Mutations at the interface of a nanobody and a bacterial globin

The target is a globin from Alphaproteobacteria, possibly one domain of a longer protein: MATEAPALSPYDRIGGREVLRRITDRFYDLMDTDPAYAELRAMHAPDLSPMREALAGFLSGWCGGPRGWFEANPGKCMMSMHKPFPITRQTATQWADCMSRAIADAAPEDTEVADAMAQVLGQMAKGMARD

The starting binder is a nanobody of 122 residues: QVQLVESGGGLVQPGGSLRLSCAASGRTFDDFDIQYMAWFRQAPGQGLEAVATIWILFGLSYYADSVKGRFTISRDNSKNTLYLQMNSLRAEDTAVYYCAAGWLKDPPAYYWGQGTLVTVSS

Predicted complex (target, then binder):
Amino acid sequence: MATEAPALSPYDRIGGREVLRRITDRFYDLMDTDPAYAELRAMHAPDLSPMREALAGFLSGWCGGPRGWFEANPGKCMMSMHKPFPITRQTATQWADCMSRAIADAAPEDTEVADAMAQVLGQMAKGMARD
Amino acid sequence: QVQLVESGGGLVQPGGSLRLSCAASGRTFDDFDIQYMAWFRQAPGQGLEAVATIWILFGLSYYADSVKGRFTISRDNSKNTLYLQMNSLRAEDTAVYYCAAGWLKDPPAYYWGQGTLVTVSS
Repeated sequence: MATEAPALSPYDRIGGREVLRRITDRFYDLMDTDPAYAELRAMHAPDLSPMREALAGFLSGWCGGPRGWFEANPGKCMMSMHKPFPITRQTATQWADCMSRAIADAAPEDTEVADAMAQVLGQMAKGMARD
Repeated sequence: QVQLVESGGGLVQPGGSLRLSCAASGRTFDDFDIQYMAWFRQAPGQGLEAVATIWILFGLSYYADSVKGRFTISRDNSKNTLYLQMNSLRAEDTAVYYCAAGWLKDPPAYYWGQGTLVTVSS
């Protein structure tokens, strides 16, 4: 039986690898430069390049595209990837807002998928927060 | 381990209807790592075609152009069952129909049923 995701996945509809890279690059550019995300930025290493690659790979498989990141990171999921650091309500809100802006700035043609993506990722981020 | 078992296939006349069911065991449809649930079909001598898909987290459905407006995918989490309602059936819908599901949890996995035959013939 086929091991591939079904056709016309959210990955295909959002614009595939190219659009996901635009989203992730914009996300980290905003985090790195906009004071609104200072607390979130402080949780990250000075060099964001590994995070850019990791997030792009995660989103690819998560949207129904290539699963290379998941195959290389068995036992990892959105929650376990964000991991040993306690996420506060403040930084989770900053993450969700930053991601929503990054998706909007990348301007995917399929707005239905873009809106769903922003909503779900934002909810996942806020769901990881502790007091 | 997840098992998927299809039922509801059979012989039907053109213009008729069938509802396929896919019972899941091993994991529930409430599993937060479930990525999609789908129906595929394979006509004799042809490749697999994705017929209908629910992308769970996105709340979005996909239908192949050949079945849009005639087929409806749905699920009942309380019964752990995926459905395909097939209306206005045509001879070209004759195929073995497979239920499939994808999970992204450790390890990432795809699960397939054994298939159920649908024959549309006068």

The site takes in the globin's N-terminal stretch through Pro10, the segment from Gly61 to Gly75, and a helical surface bearing Glu112, Val113, Ala116 and Met117. In the starting model, the binder's CDR2 loop lies against target Pro10, Trp62 and that helical surface, while CDR3 covers target Arg67 and Phe70. From CDR1, binder Gln35 hydrogen-bonds to target Arg67 and to the backbone of Gly61 and Trp62. Residues are numbered sequentially along each chain, without an antibody numbering scheme.

All structures here, and all judgments of how a mutation affects binding, are computed rather than measured. Each design is compared with its parent sequence, the best one up to that point.

The first design mutates binder tryptophan 55 to glutamate, in CDR2, and is predicted to bind far more weakly. In the parent sequence, the indole rests against target Pro6, Ser9, Pro10 and Gly64. The variant cannot be placed reliably on the globin, so its contacts are unknown. Proline rings and glycine backbone suit a flat aromatic face, and glutamate probably gives up that packing while bringing a charge into it.

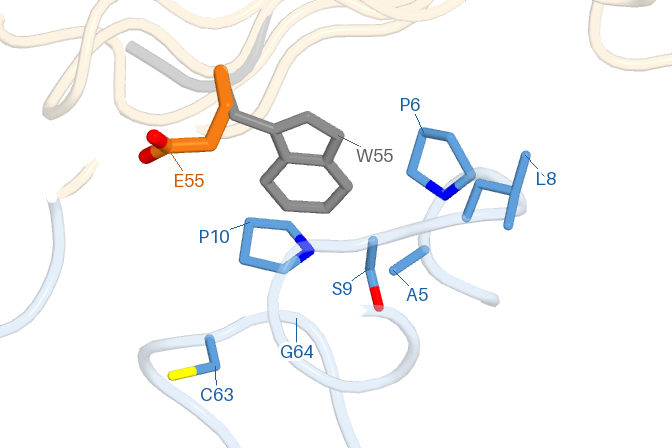
Tryptophan 55 to glutamate, laid onto the parent's pose, with the old side chain gray, the new one orange, and target residues including Pro6, Pro10 and Gly64 blue. Only one of the repeated predictions is pictured each time, with dashes for its possible hydrogen bonds; the discussion ignores those that don't recur across predictions.

Mutating leucine 60 to tryptophan, also in CDR2, is predicted to impair binding severely. Binder Leu60 sits against target Glu112 and Val113, and the variant yields no dependable model of the complex. A helical surface has little give, so the much larger indole may not fit without displacing the loop.

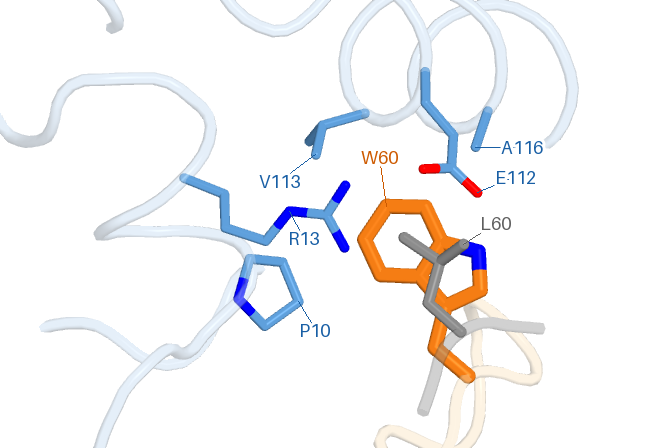
Leucine 60 to tryptophan, beside target Glu112, Val113 and Ala116.

The next design pairs tryptophan 55 to leucine with tryptophan 103 to tyrosine, in CDR3, and is expected to be a much weaker binder. In the parent, Trp55 covers the target's proline and glycine patch, and the backbone of Trp103 hydrogen-bonds to target Arg67. Both replacements are smaller, but the variant's placement is uncertain, and this design cannot apportion the loss between them.

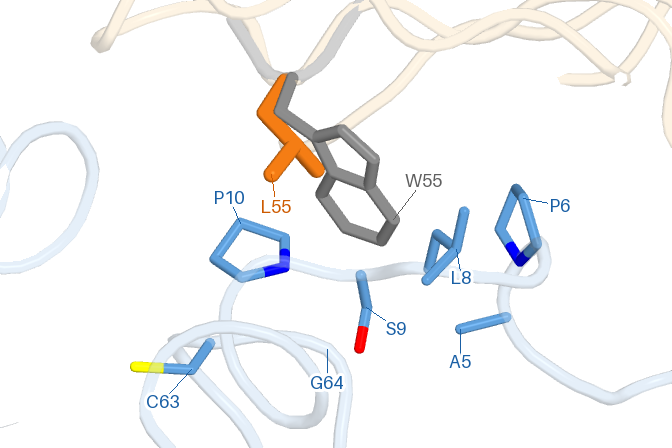
Tryptophan 55 to leucine, overlaid on the parent's pose near target Pro6, Ser9, Pro10 and Gly64.

Changing binder tyrosine 62 to arginine, in CDR2, is predicted to weaken binding. The tyrosine leans on target Leu8, and no trustworthy arrangement emerges with arginine. A flexible, charged side chain is plausibly a poorer partner for leucine than a ring is, and nearby target Arg13 could repel it.

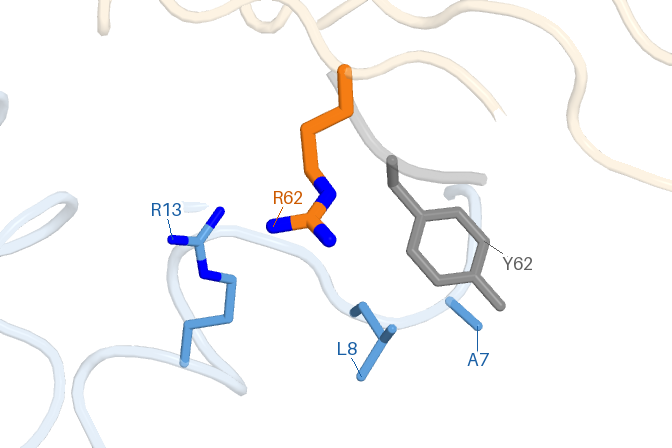
Tyrosine 62 to arginine, with target Ala7, Leu8 and Arg13.

With tryptophan 103 to glutamine as its only mutation, the nanobody is predicted to bind far worse. Its position on the target becomes uncertain. The parent's contacts do not explain this, since Trp103 reaches target Arg67 through backbone that glutamine also has. One possibility is that the large ring supports the shape of CDR3.

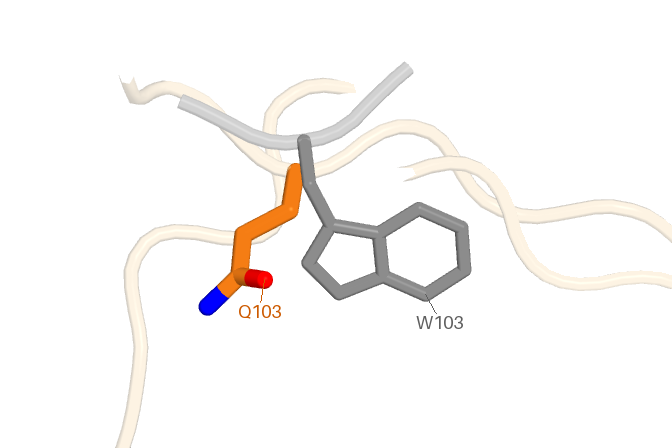
Tryptophan 103 to glutamine, with no target residue near enough to draw.

Further along CDR3, tyrosine 110 to aspartate is predicted to improve binding. The tyrosine lies against target Thr3 and Arg67 and hydrogen-bonds to the arginine. Aspartate trades these contacts for a salt bridge with Arg67, and elsewhere binder Tyr62 gains contact with target Ala7. Pairing the arginine's positive charge appears to be worth more than the ring's packing. This design becomes the parent sequence.

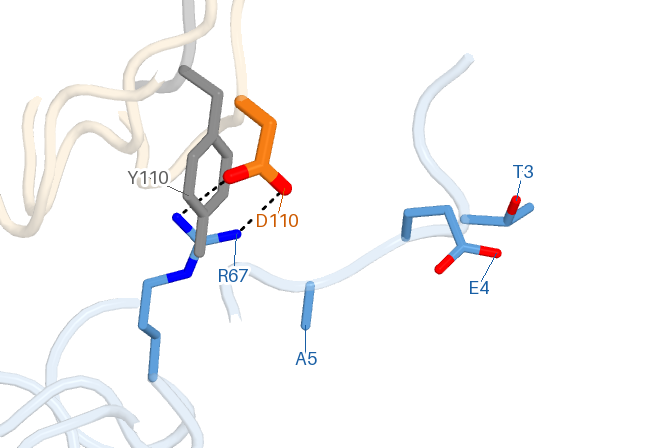
Tyrosine 110 to aspartate, near target Thr3, Glu4 and Arg67.

On this parent, leucine 60 to isoleucine is predicted to leave binding about the same. Where leucine sits against target Glu112 and Val113, isoleucine only grazes them and Arg13. Taken with the tryptophan result, this suggests that modest size matters more here than the exact fit. The parent sequence keeps Leu60.

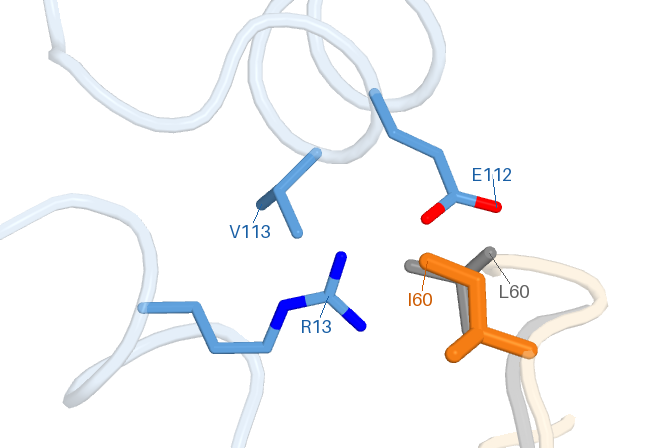
Leucine 60 to isoleucine, with target Arg13, Glu112 and Val113.

The design carrying tryptophan 55 to phenylalanine is expected to be a weaker binder. Phenylalanine still meets target Pro6, Ser9 and Pro10 and adds Leu8, but no longer reaches Gly64. Binder Phe40 also loses touch with target Pro6, as does binder Phe58 with target Val113. The smaller ring seems to span only part of the patch, loosening the packing around it.

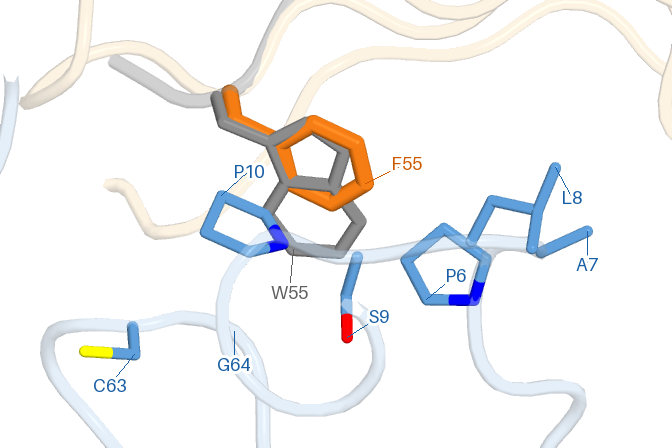
Tryptophan 55 to phenylalanine, among target Pro6, Leu8, Ser9, Pro10 and Gly64.

Proline 108 to tryptophan, in CDR3, is predicted to weaken binding greatly. The proline nestles against target Arg67, Phe70 and Glu71, whereas the variant has no well-defined binding position. Proline is compact and restricts the backbone, so the mutation may both crowd the target and relax a useful bend in the loop.

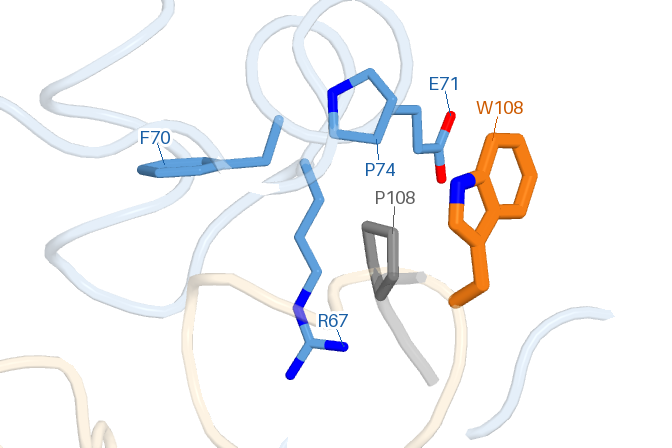
Proline 108 to tryptophan, beside target Arg67, Phe70 and Glu71.

Tryptophan 55 to leucine, now made alone, is predicted to impair binding sharply. No reliable complex shows what becomes of the contacts with target Pro6, Ser9, Pro10 and Gly64. Hydrophobicity by itself seems insufficient, as branched leucine lacks the flat face that phenylalanine partly preserves. This mutation could account for the earlier paired result, leaving the effect of tyrosine at 103 unknown.

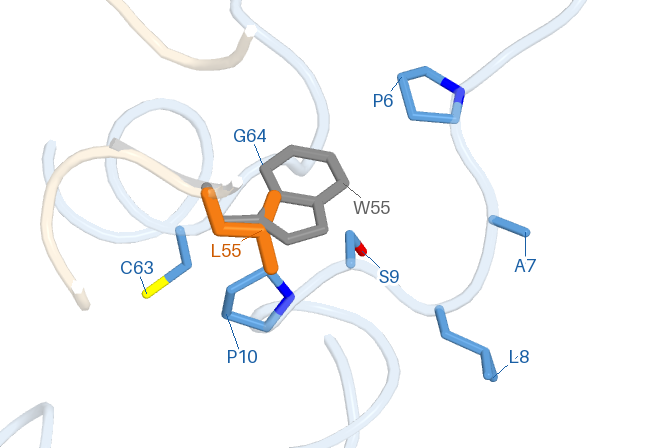
Tryptophan 55 to leucine, superimposed on the parent's pose with target Pro6 through Pro10, Cys63 and Gly64.

With tryptophan 55 to glutamine, the nanobody is predicted to bind much more weakly. Its placement is again unresolved. Glutamine can donate a hydrogen bond, as the indole can, but offers little surface to the target's prolines and Gly64. Because it is neutral, the result suggests that losing the ring is costly even when no charge is introduced.

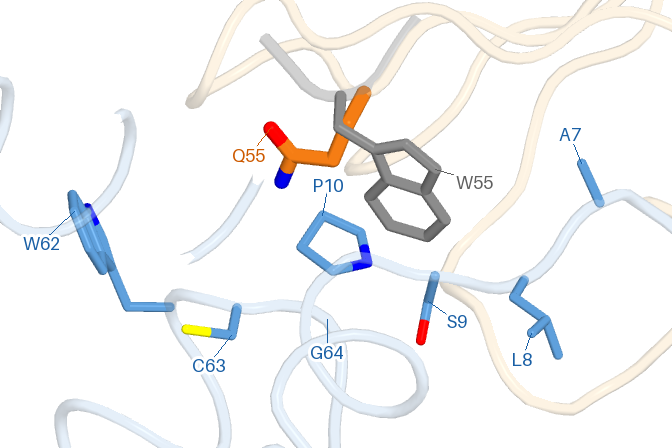
Tryptophan 55 to glutamine, near target Ser9, Pro10, Trp62 and Gly64.

Combining tyrosine 36 to methionine, in CDR1, with phenylalanine 58 to methionine, in CDR2, gives a design predicted to bind far worse. In the parent, Tyr36 touches target Pro6, and binder Phe58 occupies a largely hydrophobic hollow formed by target Pro10, Trp62, Cys63, Val113, Ala116 and Met117. The variant gives no credible pose. Flexible methionine may fill that hollow less well than a rigid ring, though neither mutation is tested separately.

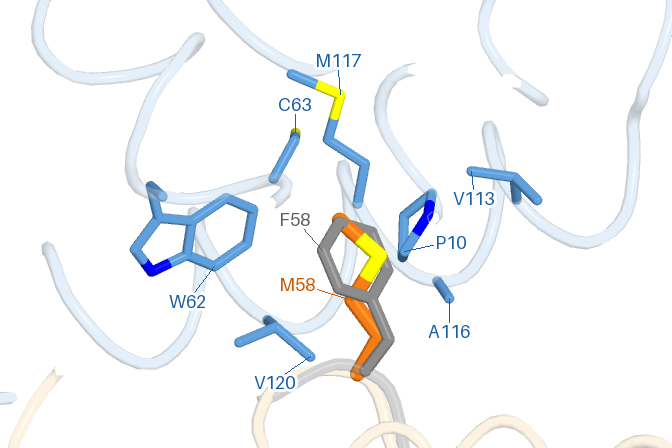
Phenylalanine 58 to methionine, surrounded by target Pro10, Trp62, Cys63, Val113, Ala116 and Met117.

Tryptophan 55 to glutamate, repeated on the parent containing Asp110, is expected to make a far weaker binder. As before, the model cannot settle where the variant sits. The salt bridge available in CDR3 apparently cannot make up for removing the indole from target Pro6, Ser9, Pro10 and Gly64.

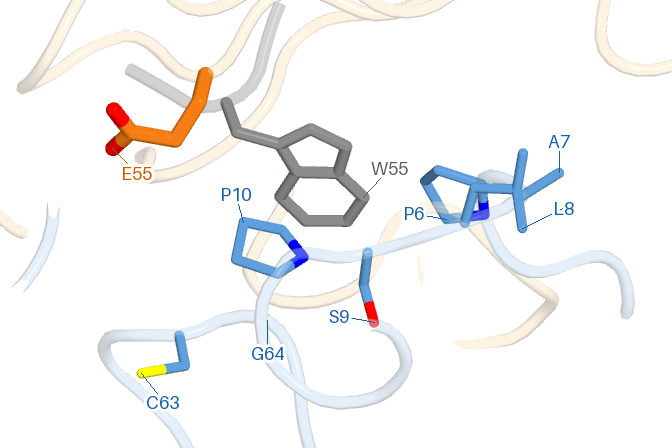
Tryptophan 55 to glutamate, laid onto the Asp110 parent's pose beside target Pro6, Ser9, Pro10 and Gly64.

Leucine 57 to glutamine, in CDR2, together with lysine 105 to arginine, in CDR3, is predicted to strengthen binding. Gln57 lies against target Trp62, as the leucine does in the parent. Lys105 only brushes target Lys76, whereas Arg105 hydrogen-bonds to that residue's backbone and rests on target Phe70 and Cys77. Arginine's flat guanidinium group suits both roles and may explain the gain, but the mutations are not separated. Both pass into the new parent sequence.

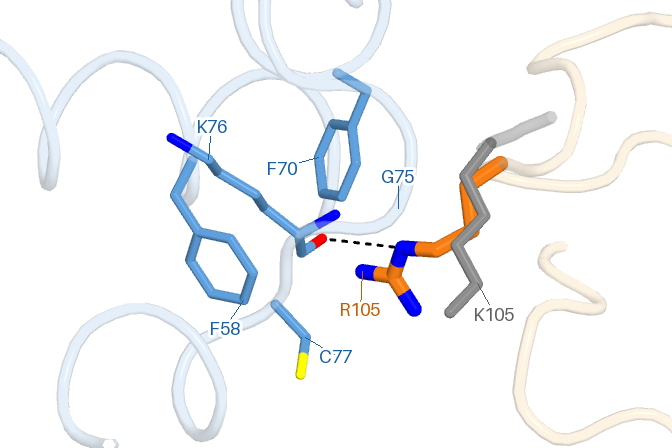
Lysine 105 to arginine, with target Phe70, Gly75, Lys76 and Cys77.

The design with binder tyrosine 62 to phenylalanine is predicted to bind more tightly. Tyrosine contacts target Ala7 and Leu8, while phenylalanine sits among Leu8, Ser9, Pro10, Arg13 and Val113. Binder Ala50 and Thr53 now meet target Leu8, with Thr53 hydrogen-bonding to its backbone, and binder Thr53 and Trp55 give up target Pro6. Removing the hydroxyl probably lets the ring settle deeper into a partly nonpolar recess where a polar tip is unwelcome. Phe62 is carried forward.

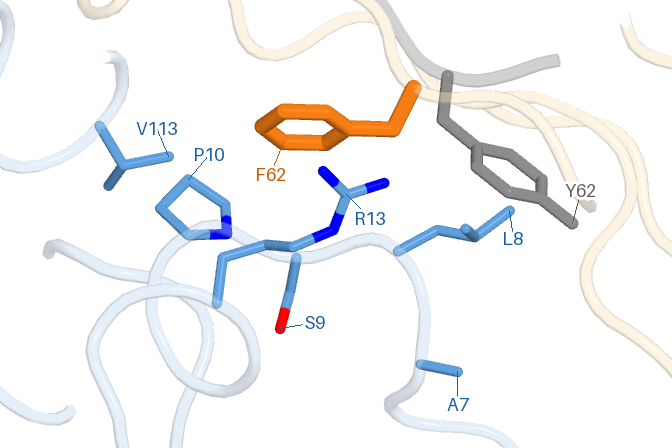
Tyrosine 62 to phenylalanine, among target Leu8, Ser9, Pro10, Arg13 and Val113.

Mutating phenylalanine 62 to glutamate along with alanine 109 to tyrosine, in CDR3, is predicted to impair binding greatly. Of the ring's contacts, Glu62 keeps only a glancing one with target Arg13. Ala109 skims target Arg67, and Tyr109 finds no consistent partner. The nanobody shifts, and its Ala50 and Thr53 lose target Leu8, including the backbone hydrogen bond. Emptying the recess is a likely cause, although Tyr109 may contribute. Neither mutation is kept.

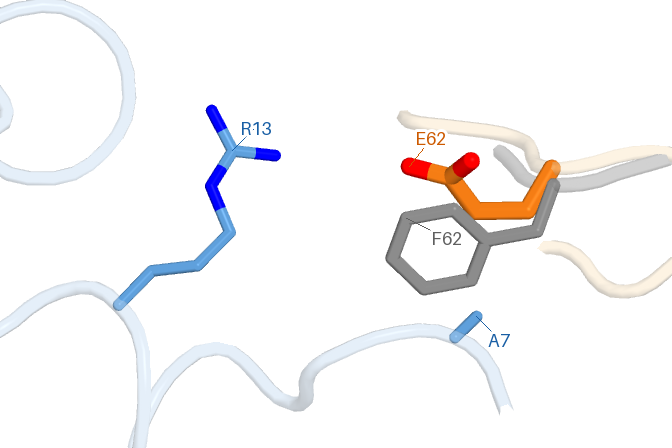
Phenylalanine 62 to glutamate, with the parent binder laid onto the new pose near target Ala7 and Arg13.

The best design overall carries Gln57, Phe62, Arg105 and Asp110, and is predicted to bind far better than the starting nanobody: QVQLVESGGGLVQPGGSLRLSCAASGRTFDDFDIQYMAWFRQAPGQGLEAVATIWIQFGLSFYADSVKGRFTISRDNSKNTLYLQMNSLRAEDTAVYYCAAGWLRDPPADYWGQGTLVTVSS

Its interface is modelled with confidence. In this model, binder Gln57 hydrogen-bonds to target Trp62, and binder Trp55 joins Thr53 in hydrogen-bonding to the backbone of target Leu8.

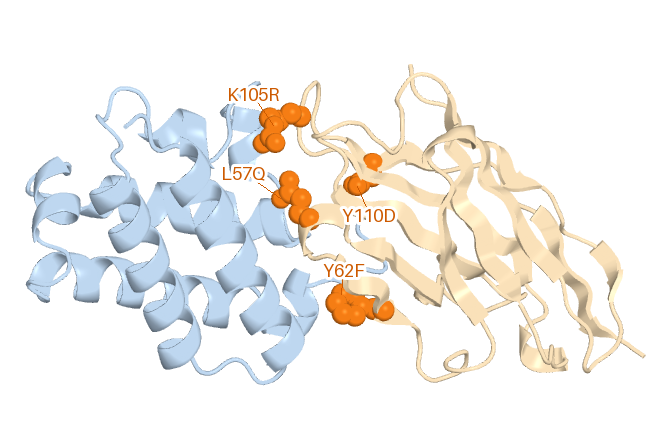
The whole final complex, with the target pale blue, the binder pale orange, and side chains that differ from the start as orange spheres.

Against this globin, the predictions favor an aromatic cluster in the binder's CDR2. Position 55 has the clearest preference, with tryptophan over target Ser9, Pro10 and Gly64 ahead of every replacement tried. Position 62 does best with phenylalanine between target Leu8 and Val113, and position 60 with a medium aliphatic side chain, either leucine or isoleucine. Binder Phe58 fills the hollow beside target Trp62 and Met117 and looks worth keeping, though it is changed only as part of a pair.

Around target Arg67 and Phe70, the predictions favor aspartate at binder position 110 to pair with the arginine, compact proline at 108, and tryptophan at 103. Arginine at 105 and glutamine at 57 are supported together. Binder Gln35 has the same hydrogen bonds in the starting and final models but is untested. The changes to avoid, by these predictions, are a smaller or nonaromatic side chain at 55, a charge at 62, glutamine at 103, and the bulk of tryptophan at 60 or 108.